Q: A lone tryptophan sits on a helix of this bacterial DUF433 domain-containing protein, near a cluster of charged residues. What does an antibody Fv need to bind there?

Target: MTTASTNIGTLVTRTPGLHGGSPHISGKGITVRRVVTWYKRGLNAEEICDRIGNLTLAEVYAALTYYHANKTEIETDLAMQAAEAKRLESLHGGNQPASHE

Starting Fv: VH: EVQLQQSGPELVKPGASVKMSCKASGYTFIHSSMHWVKQKPGQGLEWIGYIDIFFGDTKYNEKFKGKATLTSDKSSSTAYMELSSLTSEDSAVYYCARIGLDGYWGQGTLVTVSA VL: DIVMTQSPATLSVTPGDRVSLSCRASQSIEDMVHWYRQKSHESPRLLIKYASRLISGIPSRFSGSGSGSDFTLSINSVEPEDVGVYYCQNVFQPPYTFGSGTKLEIK

In silico complex, binder last:
Amino acid sequence: MTTASTNIGTLVTRTPGLHGGSPHISGKGITVRRVVTWYKRGLNAEEICDRIGNLTLAEVYAALTYYHANKTEIETDLAMQAAEAKRLESLHGGNQPASHE
Amino acid sequence: EVQLQQSGPELVKPGASVKMSCKASGYTFIHSSMHWVKQKPGQGLEWIGYIDIFFGDTKYNEKFKGKATLTSDKSSSTAYMELSSLTSEDSAVYYCARIGLDGYWGQGTLVTVSA
Amino acid sequence: DIVMTQSPATLSVTPGDRVSLSCRASQSIEDMVHWYRQKSHESPRLLIKYASRLISGIPSRFSGSGSGSDFTLSINSVEPEDVGVYYCQNVFQPPYTFGSGTKLEIK
Repeated sequence: MTTASTNIGTLVTRTPGLHGGSPHISGKGITVRRVVTWYKRGLNAEEICDRIGNLTLAEVYAALTYYHANKTEIETDLAMQAAEAKRLESLHGGNQPASHE
Repeated sequence: EVQLQQSGPELVKPGASVKMSCKASGYTFIHSSMHWVKQKPGQGLEWIGYIDIFFGDTKYNEKFKGKATLTSDKSSSTAYMELSSLTSEDSAVYYCARIGLDGYWGQGTLVTVSA
Repeated sequence: DIVMTQSPATLSVTPGDRVSLSCRASQSIEDMVHWYRQKSHESPRLLIKYASRLISGIPSRFSGSGSGSDFTLSINSVEPEDVGVYYCQNVFQPPYTFGSGTKLEIK
């Protein structure tokens, strides 16, 4: 007899046409990249949940675990987002923050 | 009741190293980060760095890279900071803190560097 | 590094006064500021997180406001126990710099 359990692999998914195919929290529009941005700012998983309000601890840890297992992918994604924001700033002279997910 | 109990005061000679501890209780240690803060006598607060307990990731203020090393021991719910190559400028009270959430601070560890 | 500028450096008041302490960040940090009070010979105590969220157990006379780069801690009726040094802290990104503090004194 098996007990029902959550398949943690389902907590993070990709959706064609959403966020350029970037991994995101299942059923929510919050990307792994976005969670990692807060993490790299120094928020731990509990603080990310406290800050955002609609994420469970399981979802945040799934995103952070995805990041630690796929650092090159996510770091490249972050760098591409930062480079695009810098490009747009130089074209428009704007001081607005870089793109968000 | 959250508690952060820091190790006792240290009197050390220039050039030595010191390793201080911060034992946590009253919350789930691995879900939190531990921050360290320096305060020289009669002066303000200076952020040193943090360690994320779950993943072991660290971030340091550039001023403290090479000076401070942050580690933890999950089994004893204890965070550590080691200061190396001590000089008189390192004489201060050093706090561990759980910044954010409820913002608990340890009582501080006084380090005095004396020739 | 984000510089946190606090003013005034010292504030001398009479019990019952309403006071406001200023903290300005050198860049936008959204609402990512914490406020602490440190009494003589004690550890800092968190009063307000994320600019305006009062910590449980802190008296309701304390409040925080602001976003972007300008932040204010207000005490609507100062009590003698409020004496201490008040610090703001950038929690937007490392290094998590503190302001230089505002010393609150009772006349």

A: Every structure and outcome here is a computer prediction, with nothing measured. Numbering is sequential along each chain, and residues without a heavy-chain or light-chain label are the target's. Initially, the heavy chain covers Tyr39, Tyr61 and the acidic Glu46, Glu47 and Asp50, while the light chain pairs charges with Arg41, Asp50 and Arg51.

Q: What comes of light-chain threonine in place of Asp31, glutamate in place of Lys49 and lysine in place of Arg53?

A: Predicted binding is greatly reduced. Light-chain Asp31 forms a salt bridge with Arg51, and the other two original residues pair with Asp50. The variant has no reliable pose, but glutamate may repel Asp50.

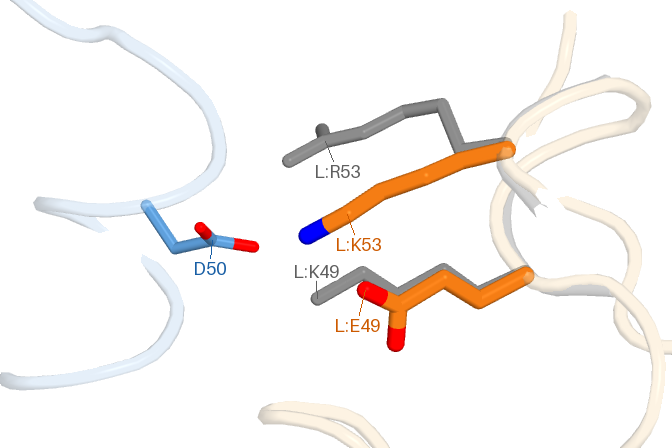
Light-chain Lys53 and Glu49 overlaid on the earlier pose near Asp50, with old side chains gray, new ones orange and target residues blue. The close-ups each come from a single predicted structure, whose polar contacts are dashed; only those that persist from model to model count as bonds in the text.

Q: And glycine in place of both heavy-chain Lys59 and light-chain Tyr50?

A: This is predicted to impair binding severely. The lysine has no steady contact and the tyrosine only grazes Leu43 and Glu47, so contacts hardly explain it.

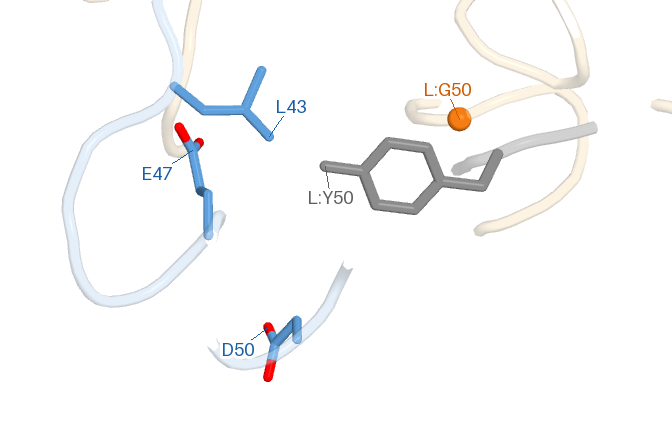
Glycine in place of light-chain Tyr50, near Leu43, Glu47 and Asp50.

Q: What about tyrosine in place of heavy-chain Phe55 and Asp57, with glutamate in place of light-chain Asp31?

A: Predicted binding falls sharply. Heavy-chain Phe55 rests against Tyr39, Tyr61, Leu64 and His68, and heavy-chain Asp57 hydrogen-bonds to Tyr39 and His68. Larger residues might crowd this patch, though the variant's placement is uncertain.

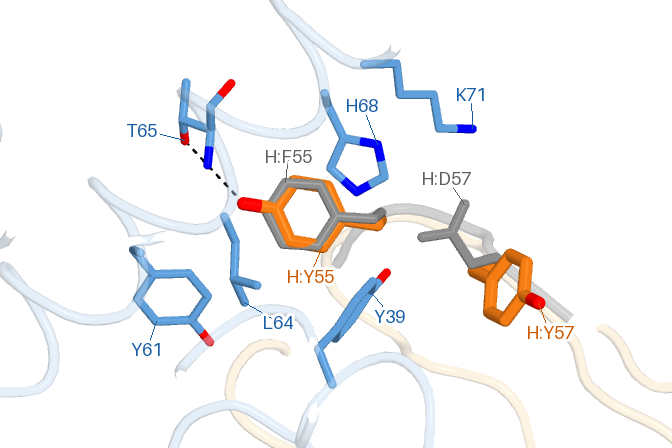
The new heavy-chain Tyr55 and Tyr57, near Tyr39, Tyr61 and His68.

Q: Heavy-chain proline in place of Asp52 and glutamate in place of Gly100, with arginine in place of light-chain Glu30?

A: Predicted binding is much reduced, leaving no dependable pose. Repulsion is plausible: the arginine replaces a salt-bridge partner of Arg41, and the new glutamate replaces a glycine beside Glu47.

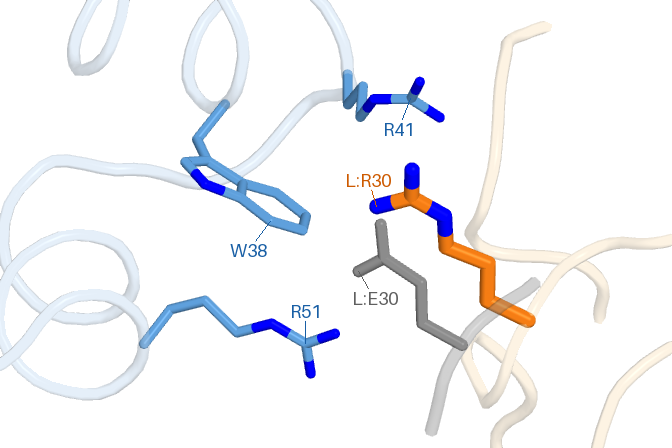
Arginine in place of light-chain Glu30, near Trp38, Arg41 and Arg51.

Q: How do heavy-chain threonine in place of Ser32 and glycine in place of Phe55 fare?

A: They are predicted to impair binding greatly. The serine only brushes Asn44 and Glu46, so losing the ring against Tyr39 and Tyr61 may matter, but no clear pose confirms that.

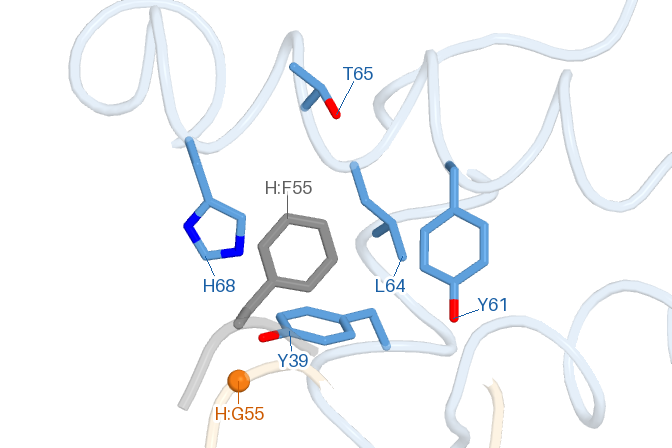
Glycine in place of heavy-chain Phe55, near Tyr39, Tyr61 and Leu64.

Q: Aspartate in place of heavy-chain Ser33, and leucine in place of light-chain Pro94?

A: Predicted binding drops steeply. The serine skims Asn44 and the proline meets Arg41. Without a settled pose, an acid too near Glu47 is only a possible cause.

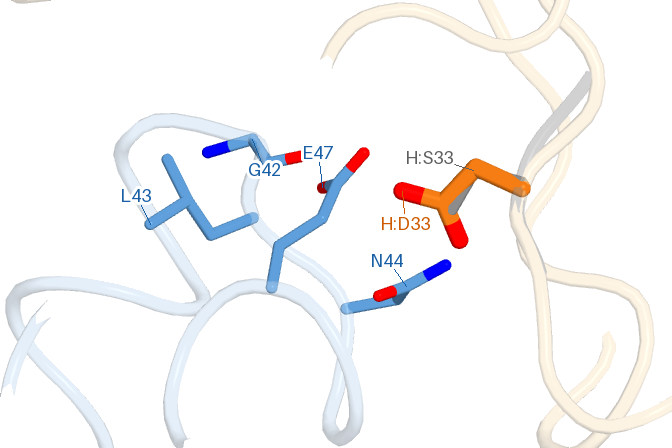
Aspartate in place of heavy-chain Ser33, near Asn44 and Glu47.

Q: What about leucine in place of heavy-chain Asp52 and tryptophan in place of light-chain Asp31?

A: Again, predicted binding is greatly reduced. The former aspartate touches Tyr39, and the latter makes a salt bridge to Arg51 that tryptophan cannot supply. The new contacts are uncertain.

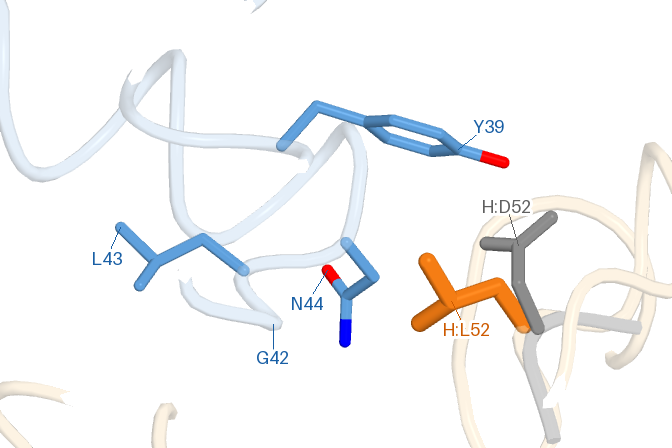
Leucine in place of heavy-chain Asp52, near Tyr39 and Asn44.

Q: Heavy-chain threonine in place of Ile30 and glutamine in place of Asp52?

A: This step reduces predicted binding. The isoleucine grazes Tyr61 and the aspartate lies against Tyr39, but no reliable pose shows which mutation matters.

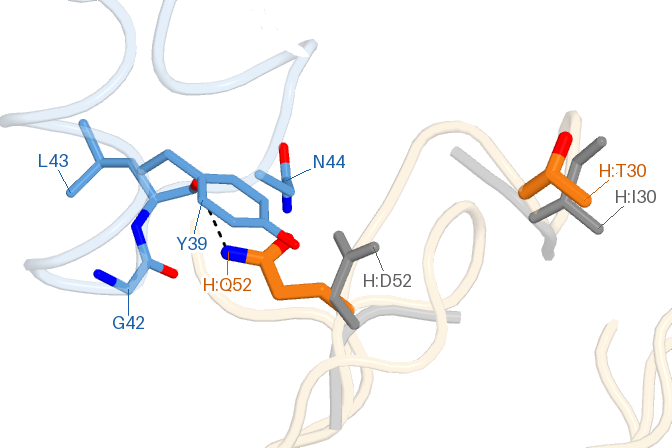
The new heavy-chain Gln52 and Thr30, with Tyr39 and Asn44.

Q: And glutamine in place of heavy-chain Leu101, with histidine in place of light-chain Asp31?

A: Predicted binding is reduced. The leucine lies along Glu46, Glu47 and Asp50. The variant cannot be placed confidently, but Arg51 presumably loses its acidic partner again.

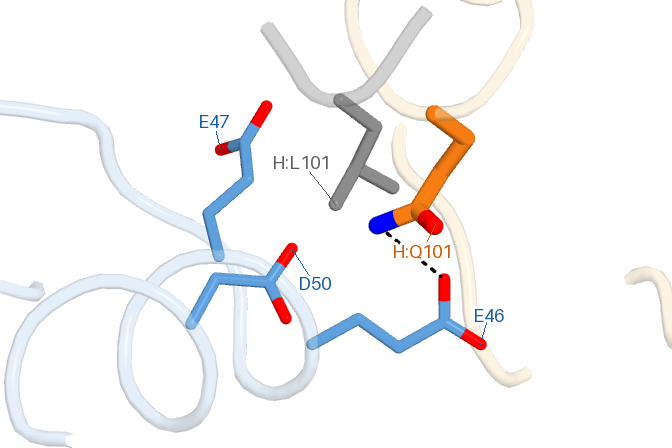
Glutamine in place of heavy-chain Leu101, near Glu46, Glu47 and Asp50.

Q: Heavy-chain leucine in place of Ile99 and serine in place of Gly100?

A: Predicted binding is essentially unchanged, so the starting design remains the incumbent. The serine gains contact with Glu47 while heavy-chain Leu101 loses it, perhaps an even trade.

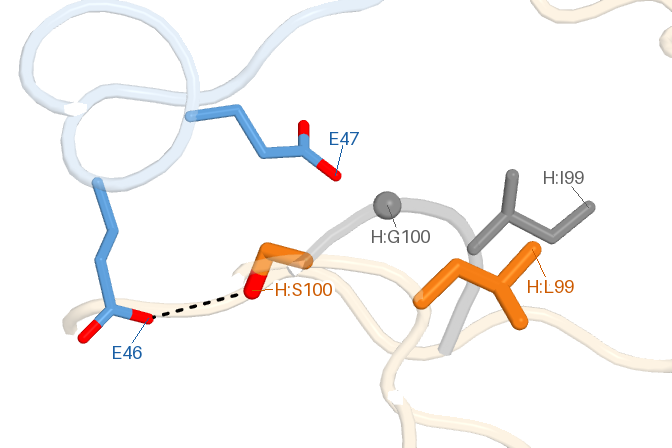
The new heavy-chain Ser100 and Leu99, near Glu46 and Glu47.

Q: What follows from glycine in place of heavy-chain Leu101, with light-chain tryptophan in place of Met32 and lysine in place of Tyr96?

A: Predicted binding is improved, and this becomes the incumbent. Where methionine only brushes Leu43 and Arg51, tryptophan packs against both and Trp38. The glycine has no steady contact, the lysine gives up tyrosine's hydrogen bonds to the Arg41 and Gly42 backbone, and light-chain Glu30 and Arg53 lose their salt bridges. The broad indole ring may outweigh these losses, though no mutation is isolated.

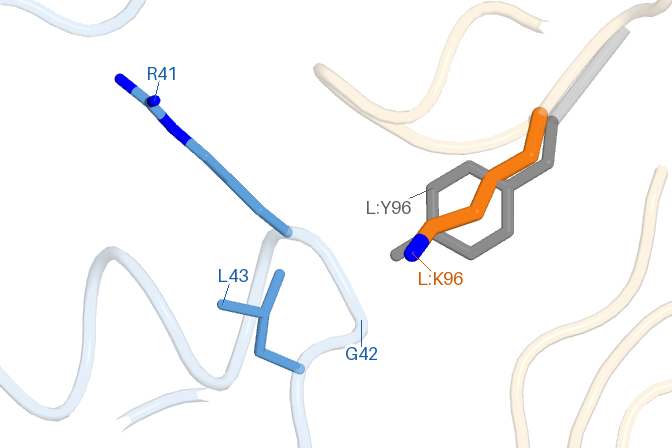
Lysine in place of light-chain Tyr96, near Arg41, Gly42 and Leu43.

Q: Heavy-chain arginine in place of Ser33 and aspartate in place of Phe55, with arginine in place of light-chain Gln93?

A: Predicted binding stays about level, and the incumbent stands. In a shifted pose, heavy-chain Arg33 trades serine's hydrogen bond to Asn44 for one to the Gly42 backbone and pairs with Glu47. That may offset the lost phenylalanine packing; neither other new residue makes steady contact.

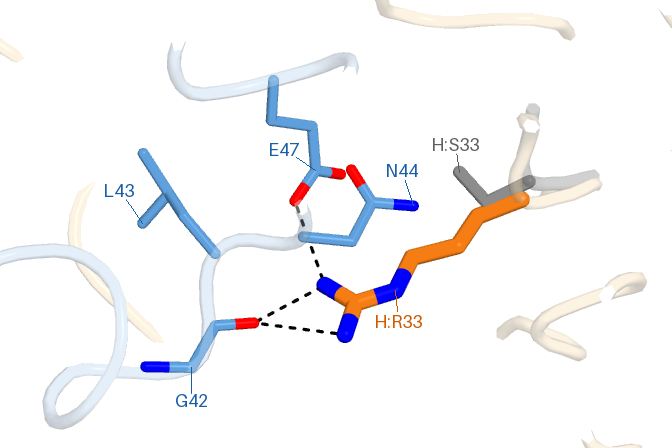
Arginine in place of heavy-chain Ser33, near Gly42, Asn44 and Glu47, with the old binder overlaid on the new pose.

Q: Methionine in place of heavy-chain Phe55, and lysine in place of light-chain Arg53?

A: The pair is predicted to impair binding. Methionine touches the same residues as phenylalanine, and lysine keeps a positive charge near Arg51, so the contacts offer no clear reason.

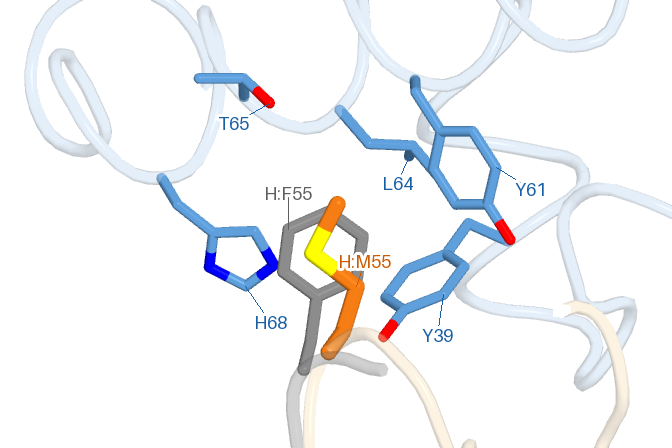
Methionine in place of heavy-chain Phe55, near Tyr39, Tyr61 and His68.

Q: How about heavy-chain valine in place of Asp52 and lysine in place of Gly100?

A: Predicted binding is greatly improved, giving a new incumbent. The pose shifts, and valine meets Asn44 where aspartate touches Tyr39. Glycine's backbone hydrogen bond to Glu47 gives way to lysine lying against Glu46 and Asp50, whose charge probably suits it. Heavy-chain Ser33 gains hydrogen bonds to Glu46, while heavy-chain His31 leaves Tyr61. Either mutation could drive the gain.

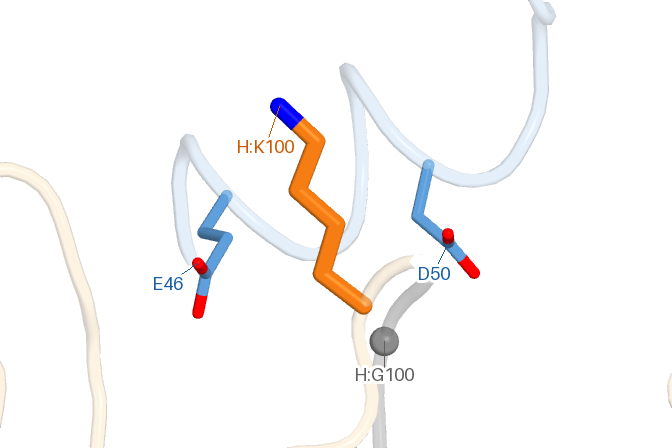
Lysine in place of heavy-chain Gly100, near Glu46 and Asp50, with the old binder overlaid on the new pose.

Q: Light-chain leucine in place of Trp32 and tyrosine in place of Phe92?

A: Predicted binding is sharply reduced. Leucine keeps Trp38 and Arg51 but misses Leu43, while tyrosine meets Arg41 as phenylalanine does. Heavy-chain Lys100 also loses Asp50. Leucine may be too small to span the patch.

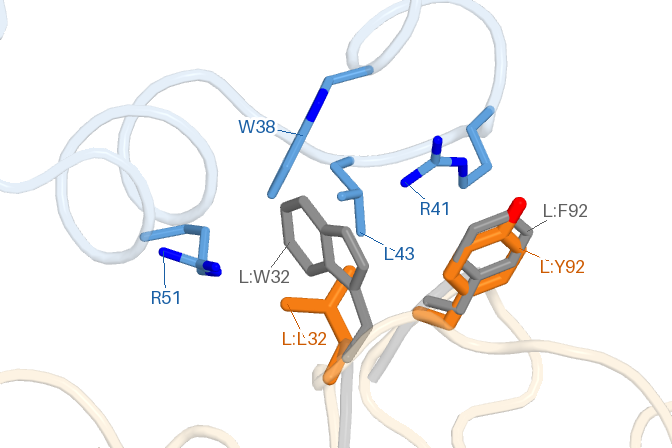
The new light-chain Leu32 and Tyr92, near Trp38, Arg41, Leu43 and Arg51.

Q: Heavy-chain serine in place of Lys100 and leucine in place of Gly101, with methionine in place of light-chain Trp32?

A: This step is predicted to impair binding. The pose moves, serine touches Glu47 instead of Glu46 and Asp50, and glycine's backbone hydrogen bond to Asp50 disappears. Methionine only skims Arg41, Leu43 and Arg51, so both patches seem to loosen.

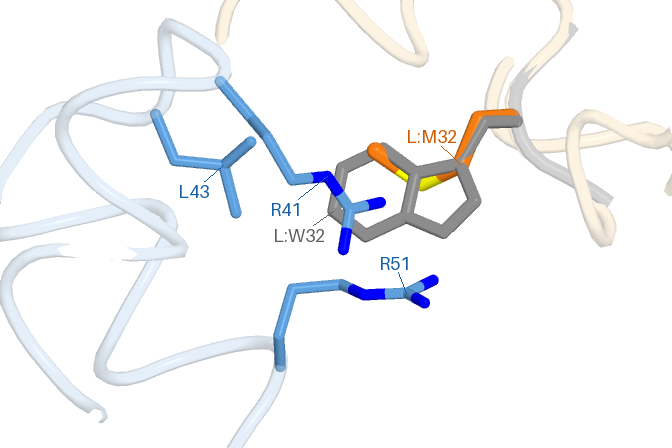
Methionine in place of light-chain Trp32, near Arg41, Leu43 and Arg51, with the old binder overlaid on the new pose.

Q: And leucine in place of heavy-chain Gly101, with light-chain methionine in place of Trp32 and leucine in place of Val33?

A: Predicted binding is greatly reduced, even with heavy-chain Lys100 present. The pose shifts, methionine misses Leu43, and the backbone bond to Asp50 goes again. Light-chain position 33 has no steady contact either way, so any effect there is probably indirect.

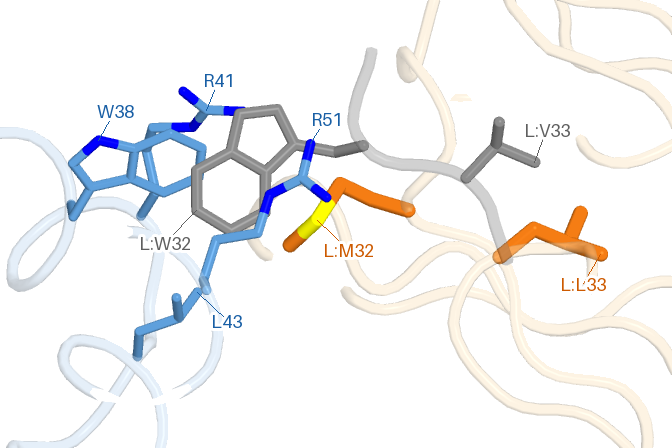
The new light-chain Met32 and Leu33, with Trp38, Leu43 and Arg51.

Q: Heavy-chain valine in place of Asp57 and asparagine in place of Asp102?

A: These are predicted to improve binding, and both are kept. Neither position steadily touches the target before or after, so contacts do not explain it. Removing two negative charges might ease the approach to an acidic surface.

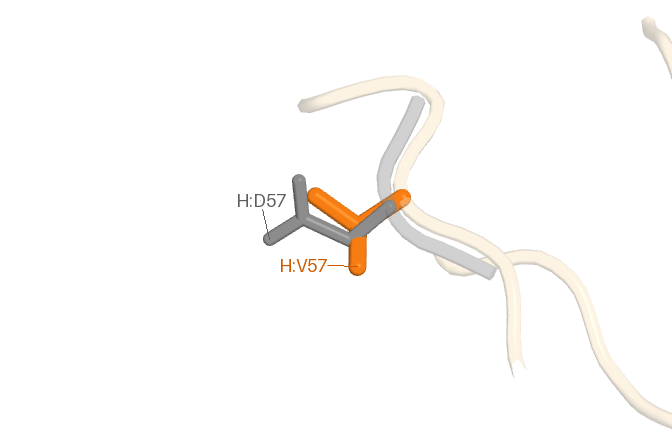
Valine in place of heavy-chain Asp57, with no target residue close enough to draw.

Q: Which design is best overall?

A: This last incumbent, with predicted binding far above the start. It carries heavy-chain Val52, Val57, Lys100, Gly101 and Asn102, and light-chain Trp32 and Lys96.

Its sequence: VH: EVQLQQSGPELVKPGASVKMSCKASGYTFIHSSMHWVKQKPGQGLEWIGYIVIFFGVTKYNEKFKGKATLTSDKSSSTAYMELSSLTSEDSAVYYCARIKGNGYWGQGTLVTVSA VL: DIVMTQSPATLSVTPGDRVSLSCRASQSIEDWVHWYRQKSHESPRLLIKYASRLISGIPSRFSGSGSGSDFTLSINSVEPEDVGVYYCQNVFQPPKTFGSGTKLEIK

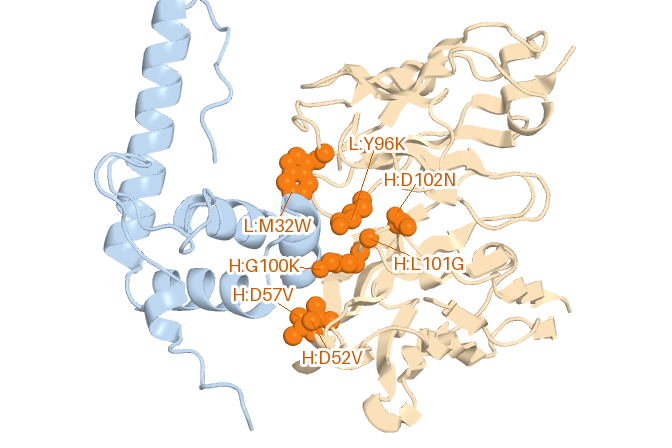
The final complex, with the target pale blue, the binder pale orange and changed side chains as orange spheres.

Q: So what does this target want?

A: The predictions favor positive charges and hydrogen-bond donors around its acidic helix. Heavy-chain Arg98, Lys100 and Ser33 meet Glu46, light-chain Lys96 pairs with Glu47, and light-chain Lys49 and the backbone of heavy-chain Gly101 hold Asp50. They also favor a large aromatic, light-chain Trp32, across Trp38, Leu43 and Arg51, with light-chain Asp31 countering that arginine. Further packing comes from heavy-chain Val52 on Asn44, heavy-chain Phe55 on Tyr61 and light-chain Phe92 on Arg41.

They disfavor acids facing the acidic helix, a smaller residue at light-chain 32, leucine at heavy-chain 101 and replacing light-chain Asp31. Since every step combines mutations, each preference is an inference.